# Designing a minibinder against a PIN domain

An oily patch with charged residues around it asks two things of a binder: bury the exposed hydrocarbon, and avoid stranding a nearby charge away from water without a partner. That is the problem on this PIN domain-containing protein, where leucines and isoleucines sit among acidic and basic side chains.

Target sequence: MDNRVFLDTNYFIDAIHRKPEKNILEALIGYAAYVSPISVPIYCYLFKIEVPNDNLSIQIEKFRFVDLTREILEKAVSGPTKDLEDNIQLHSAAEAECDYFLTNDEELLKMKFFGKTKIASKLSDNYS

Starting minibinder, 89 residues: SQSFFGKSKKEFEKELLEELEKDEKGKKFVEYFRKKGDVVSISILLTLYTIVQLAERGASYETLEKVYEEFAPDYEEVYKLFKEVFGNN

The two are predicted to dock like this:
């Protein structure tokens, strides 16, 4: 049974941009890794990444993207937080039936769960 | 349908090595790792896998070197091999 893990935008950026010492990609081994399509334009905007871009194309092929549907957007507008981007990502993780939602956002971590999805800052250490 | 990471660590390492070995330049790294006999980090394998794909798409050496320097762990002998294998213009 493949465990499913959703990465928030910052976790996704850290996985593909310049943090080999964090071993984020290595920690994903054994999981199906999911992201929202919104993380790609946010990454490009924040880091001034120009397209077309072959490295970006190769990196995003490693992830499964949860389609950003009208249903997800409608749910995200209604919560659970005051941050629309976080809500889109939480509802996307639920739609994809992810076991984990990876984030370093302290407010999200305080929630501990969103439905069946466990909110965590690391895999493998989630129980401690 | 098959997730990139959704396999055991041993299987993932094996598949990365197999993909590198299929490429004329990538297999030089596999030969180096086999001769040395040490455990190879997943991070260096992933970086080399990305570099081989970029080279297949016609990326310049400057682009390949930037990716190596950004993502690869500090591994002096592998970096020397990278420059020898891809820097030959």
């Amino acid at each position: 049974m493949d465990n499913r893990v959703f990465l928030d935008t910052n976790y996704f950026i850290d996985a593909i941009h310049r943090k080999p010492e964090k071993n984020i990609l290595e920690a994903l081994i054994g999981y199906a890794a999911y992201v929202s399509p919104i993380s790609v334009p946010i990454y490009c905007y924040l880091f001034k990444i120009e397209v077309p871009n072959d490295n970006l194309s190769i990196q995003i092929e490693k992830f499964r993207f949860v389609d950003l549907t009208r249903e997800i957007l409608e749910k995200a507008v209604s919560g659970p937080t005051k941050d629309l981007e976080d809500n889109i990502q939480l509802h996307s993780a639920a739609e994809a039936e992810c076991d984990y939602f990876l984030t370093n956002d302290e407010e999200l971590l305080k929630m501990k769960f969103f439905g069946k999805t466990k909110i965590a800052s690391k895999l493998s250490d989630n129980y401690s | 349908s098959q997730s990139f990471f959704g396999k055991s660590k041993k299987e993932f390492e094996k598949e990365l090595l197999e993909e590198l070995e299929k490429d004329e330049k990538g297999k030089k790294f596999v030969e180096y790792f086999r001769k040395k006999g040490d455990v190879v980090s997943i991070s260096i394998l992933l970086t080399l896998y990305t570099i081989v794909q970029l080279a297949e798409r016609g990326a310049s050496y400057e682009t390949l070197e930037k990716v190596y320097e950004e993502f690869a762990p500090d591994y002096e002998e592998v970096y020397k091999l990278f420059k020898e294998v891809f820097g030959n213009n």

Every structure and binding effect here is computed by a model that predicts the complex and judges its interface, so nothing is measured.

At the start, the binder's N-terminal loop lies along target residues Gly30 to Ala33, its third helix runs past target Leu25 and Ile58, and its fourth reaches target His17. Each new design is compared with the working design, the best one so far.

## R57N and V67F

Swapping in R57N and V67F weakens predicted affinity. Binder Arg57, on helix 3, packs against target Ile58 and forms salt bridges with target Asp54 and Glu61, while Val67, on helix 4, grazes target Asn55. Asparagine is shorter and neutral, so lost charge pairing may matter, but the model finds no reliable pose to inspect. The starting design stays.

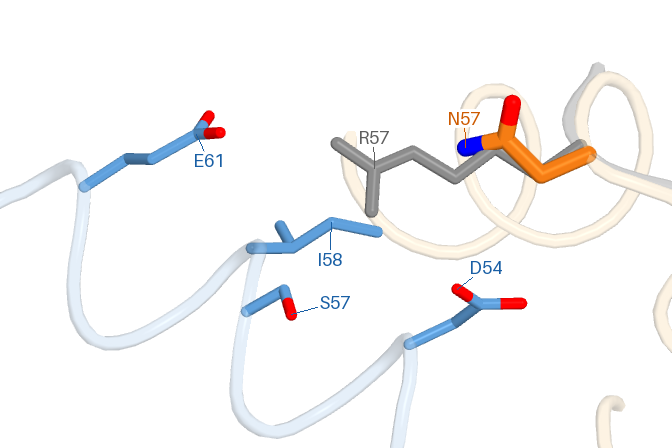
R57N laid onto the earlier pose near target Asp54, Ser57, Ile58 and Glu61, with the old side chain gray, the new one orange and target residues blue. Throughout, dashed lines are the polar contacts of just the one model drawn; a bond that most other predictions lack is treated as absent in the text.

## T50D and Y75D

Tested together, T50D and Y75D help predicted binding greatly. Binder Thr50, on helix 3, only brushes the target. Asp50 packs on target Ile58, hydrogen-bonds to Gln59 and forms a salt bridge with Lys62. Loop position 75 makes no steady contact either way, so the well-partnered carboxylate is the likelier cause. This becomes the working design.

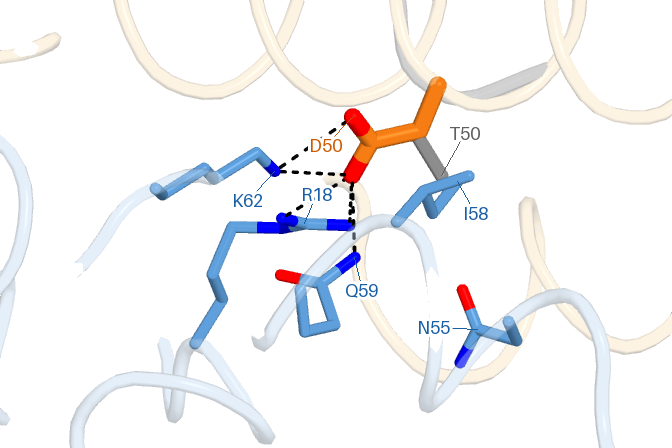
T50D beside target Asn55, Ile58, Gln59 and Lys62.

## E13I and V67Y

E13I and V67Y bring a predicted affinity gain. Binder position 13, on helix 1, has no steady target contact before or after. Tyr67 reaches farther than valine and hydrogen-bonds to target Gln59, which may outweigh the loss of binder Ser43's bond to target Asn23. Neither swap is tested alone, and both carry forward.

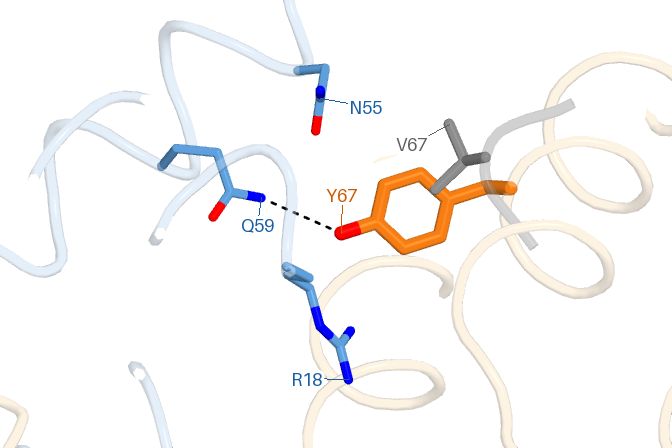
V67Y near target Arg18, Asn55 and Gln59.

## K7E and R57K

With K7E and R57K, the modelled complex seems about as tightly bound. Binder Glu7 loses the backbone hydrogen bond that Lys7 makes to target Gly30, but neighboring Gly6 picks one up. Lys57 still packs on target Asp54 and Ile58, though without the salt bridge, suggesting that a long, basic side chain is enough. Neither swap is kept.

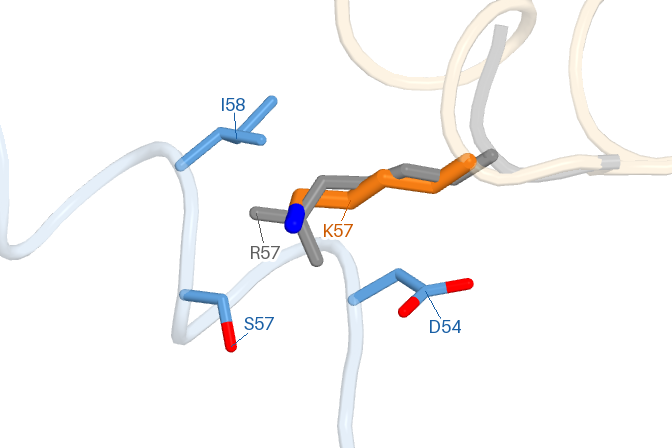
R57K beside target Asp54, Ser57 and Ile58.

## G6Y and Q53F

G6Y and Q53F sharply weaken predicted affinity. Binder Tyr6 keeps glycine's backbone bond to target Tyr31 and adds packing from Gly30 to Ala32. On helix 3, Phe53 packs on target Ile58, which glutamine only grazed. However, binder Arg57 leaves Ile58 and Thr47 loses its hydrogen bond to target Arg18. The added bulk may displace more useful contacts.

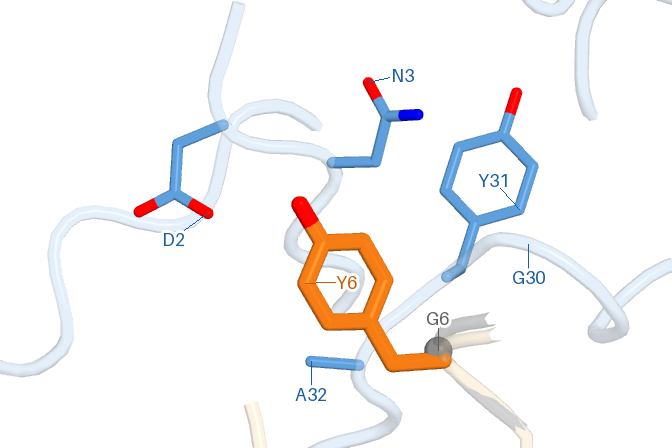
G6Y near target Gly30, Tyr31 and Ala32.

## L46Y and F71H

The model finds that L46Y and F71H hurt binding badly. Binder Tyr46, on helix 3, keeps leucine's contact with target Leu25 and also reaches Lys62, while binder Phe4 loses Lys62. On helix 4, Phe71 packs on target His17 and Arg18, whereas the smaller, more polar histidine only skims the area. Crowding at one site and poor coverage at the other could both contribute.

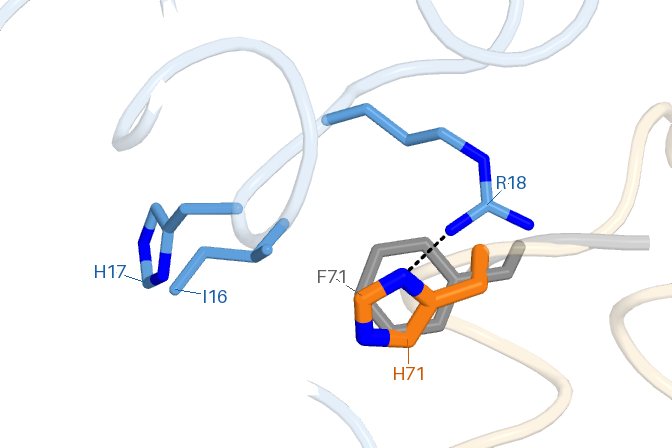
F71H beside target Ile16, His17 and Arg18.

## D50T and E65A

D50T and E65A register as a large predicted affinity loss. Restoring threonine at binder position 50 removes the hydrogen bond to target Gln59 and the salt bridge with Lys62. Position 65, on helix 4, has no steady contact in either form. This mirrors the earlier gain while Asp75 stays in place, strengthening the case for Asp50.

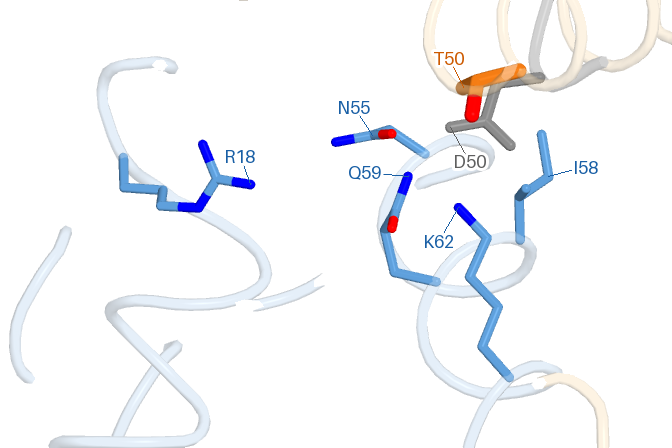
D50T beside target Asn55, Ile58, Gln59 and Lys62.

## G6K and R57V

With G6K and R57V, the modelled complex seems more loosely bound. Binder Lys6 keeps the backbone bond to target Tyr31 and adds a salt bridge with Asp2. Short, neutral Val57 gives up the salt bridge with target Asp54 and the packing on Ile58. Position 57 may need reach, although losing glycine's flexibility at position 6 could also cost something.

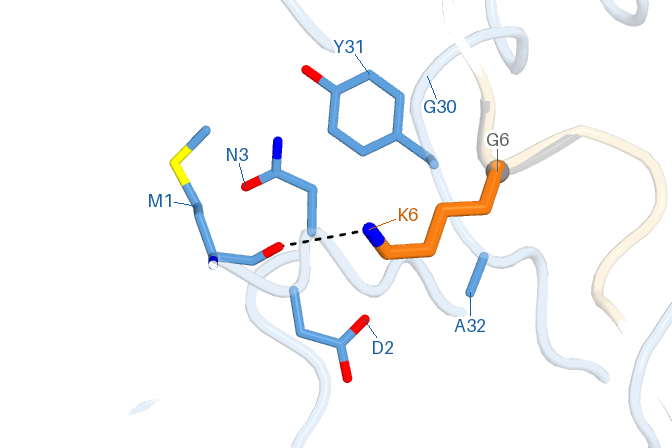
G6K near target Asp2, Tyr31 and Ala32.

## L46F and Q53I

L46F and Q53I greatly reduce predicted affinity. Binder Phe46 packs on target Leu25, as leucine does, and Ile53 packs on target Ile58. Meanwhile, binder Arg57 loses Ile58 and its salt bridge with target Asp54, and Thr47 loses its bond to target Arg18. As with Phe53, a greasier residue here may compete with its neighbors.

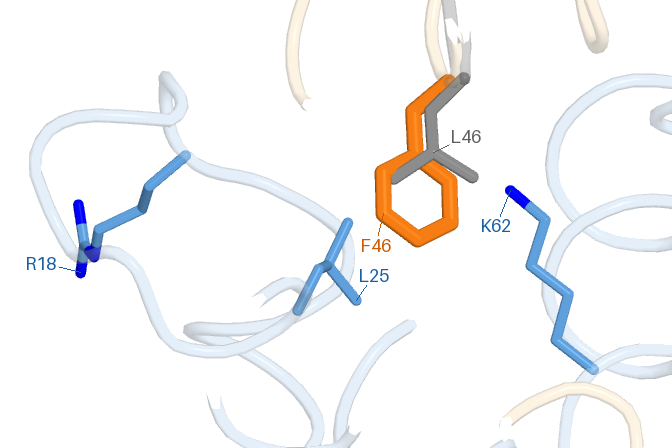
L46F near target Arg18, Leu25 and Lys62.

## F4Q and D50T

Evaluated as a pair, F4Q and D50T hurt predicted binding severely. In the working design, binder Phe4 in the N-terminal loop packs on target Lys62, and Asp50 pairs with that lysine's charge. The swaps remove both the ring and the carboxylate. No trustworthy pose emerges, and since D50T already features in a large loss, Phe4's share is unknown.

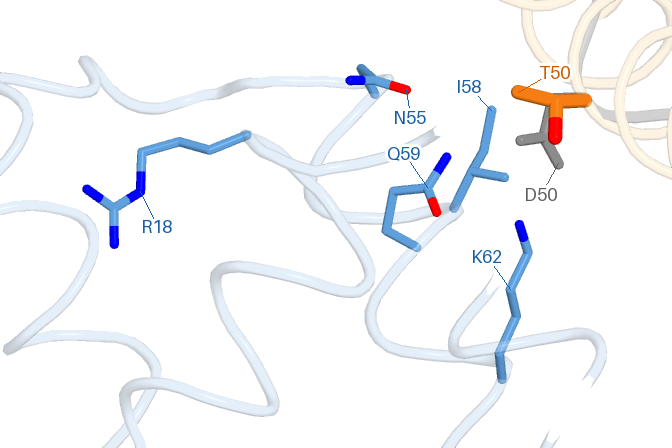
D50T with target Arg18, Asn55, Ile58, Gln59 and Lys62.

## F5Y and F71L

F5Y and F71L bring a steep predicted drop in affinity. Binder Phe5 nestles among target Leu25, Leu28, Ile29, Lys62 and Phe63. Tyr5 instead lies on target Ala32, and the pose shifts, with binder Phe4 moving onto the vacated patch. The oily pocket probably offers a hydroxyl no partner. Binder Leu71 keeps target His17 but loses Arg18.

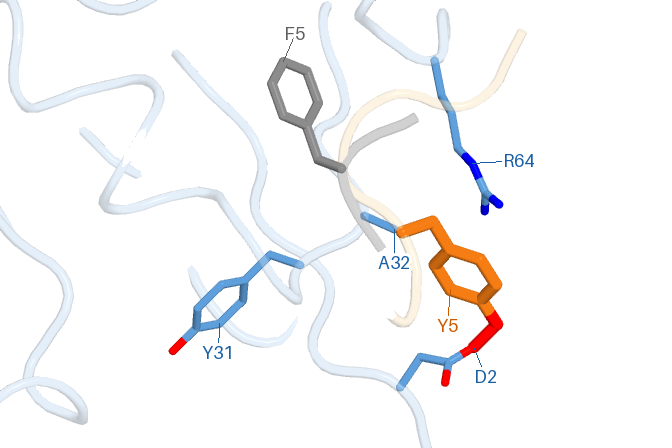
F5Y near target Tyr31, Ala32 and Arg64, with the old binder laid onto the new pose.

## K7Y and V39P

With K7Y and V39P, the modelled complex seems more tightly bound. Binder Tyr7 keeps the backbone bond to target Gly30, and loop position 39 has no steady contact before or after. Elsewhere, binder Phe5 regains target Ala33 and Gln53 settles against target Ile58. Those contacts also appear in losing designs, so they do not explain the gain. Proline might stiffen its loop. Both swaps join the working design.

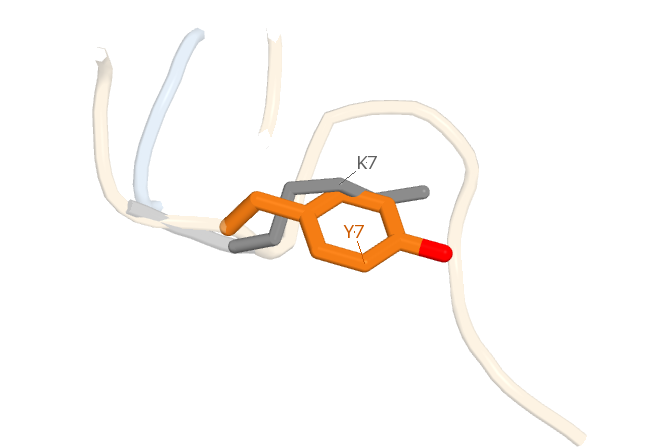
K7Y, with no target residue close enough to be drawn.

## F5W and L54F

F5W and L54F weaken predicted affinity by a wide margin. Binder Trp5 stays in the pocket and hydrogen-bonds to the backbone of target Lys62, but loses Ala33 and Phe63. On helix 3, Phe54 touches the same target residues as leucine: Asp54, Asn55 and Ile58. Binder Asp50 and Phe71 also lose some packing, so either larger ring may disturb the fit.

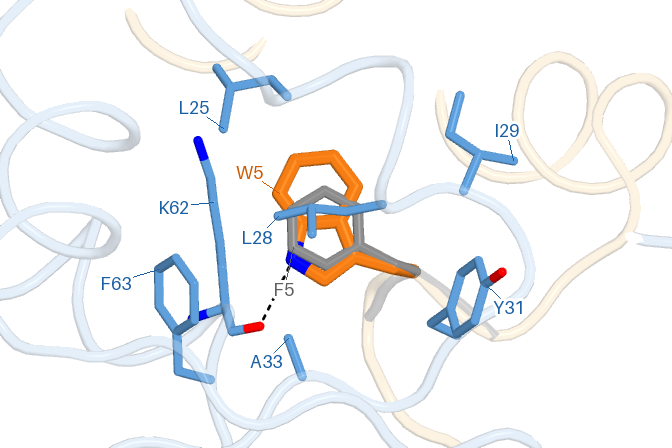
F5W among target Leu25, Leu28, Ile29, Ala33, Lys62 and Phe63.

## S1D and S3D

In the model, S1D and S3D hurt binding. Binder Asp3 gains a salt bridge with target Arg64, but Asp1 loses serine's backbone bond to that arginine, and binder Gly6 loses its bond to target Tyr31. An exposed charge pair may be poor compensation for those backbone links.

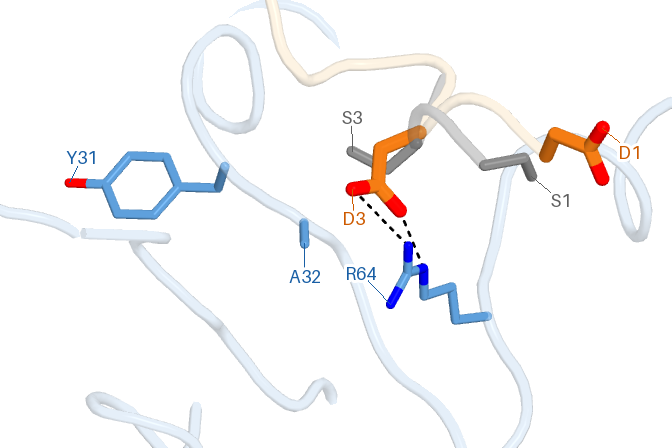
S3D and S1D near target Tyr31, Ala32 and Arg64.

## S8Y and F71M

S8Y and F71M show a large predicted affinity loss. In the binder's loop, Ser8 grazes target Ile29, while Tyr8 packs on target Met1. Binder Met71 holds target His17 but loses Arg18, as does binder Ser43. No replacement at position 71 keeps firm packing on Arg18, which suggests that phenylalanine's broad, nonpolar face matters.

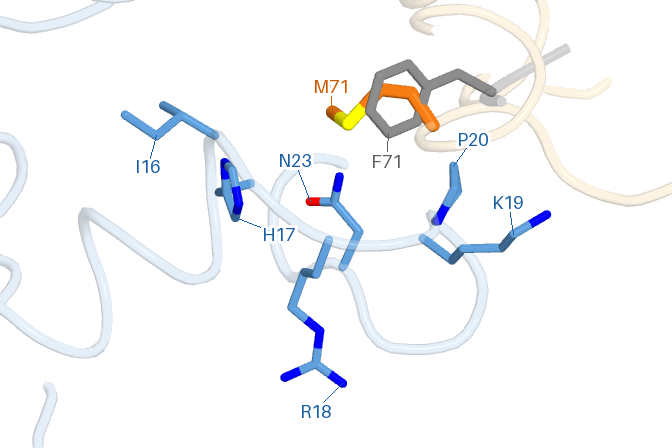
F71M near target Ile16, His17, Arg18 and Pro20.

## F5Y and Y7W

With F5Y and Y7W, the modelled complex seems far more loosely bound. Binder Trp7 preserves the backbone bond to target Gly30. Tyr5 again abandons the pocket, this time packing on target Tyr31 and bonding to its backbone. The repeated exit points to the hydroxyl as the likely problem.

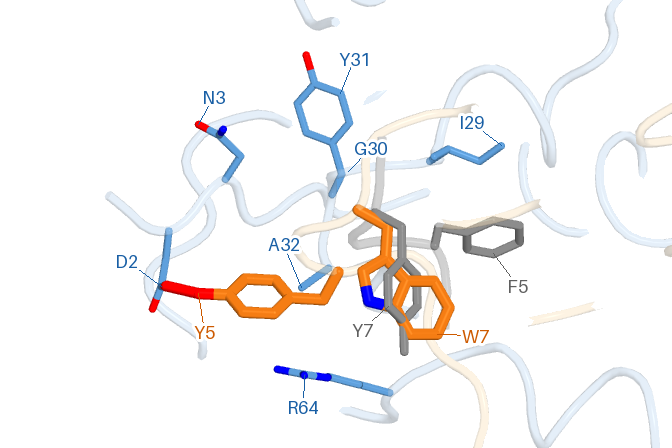
F5Y and Y7W near target Ile29, Gly30, Tyr31 and Ala32, with the old binder laid onto the new pose.

## What this target wants

The best design overall carries K7Y, E13I, V39P, T50D, V67Y and Y75D. Its interface is confidently modelled, and its predicted binding is far better than the start's.

Final sequence: SQSFFGYSKKEFIKELLEELEKDEKGKKFVEYFRKKGDPVSISILLTLYDIVQLAERGASYETLEKYYEEFAPDDEEVYKLFKEVFGNN

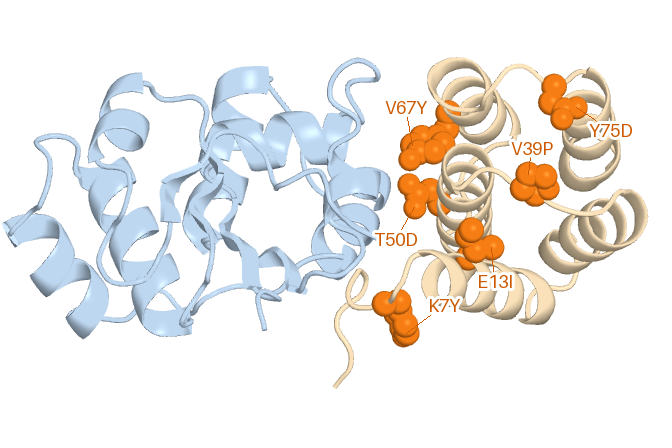
The whole final complex, with the target pale blue, the binder pale orange and changed side chains as orange spheres.

The predictions favor phenylalanine at binder position 5, filling the pocket around target Leu25, Leu28, Ile29 and Phe63, with the adjoining loop backbone bonded to target Gly30 and Tyr31. They favor aspartate at 50, facing target Gln59 and Lys62; a long, basic side chain at 57, over target Asp54 and Ile58; and phenylalanine at 71, against target His17 and Arg18. Tyr67 arrives with a gain, though its bond to target Gln59 is not steady in the final model.

Because the swaps come in pairs, individual blame remains an inference. Still, the predictions argue against a hydroxyl or larger ring at binder position 5, replacing Gly6, aromatics at 46 or 54, greasy residues at 53 and acids at the N-terminus. Here, a swap that adds a contact often comes with the loss of others nearby.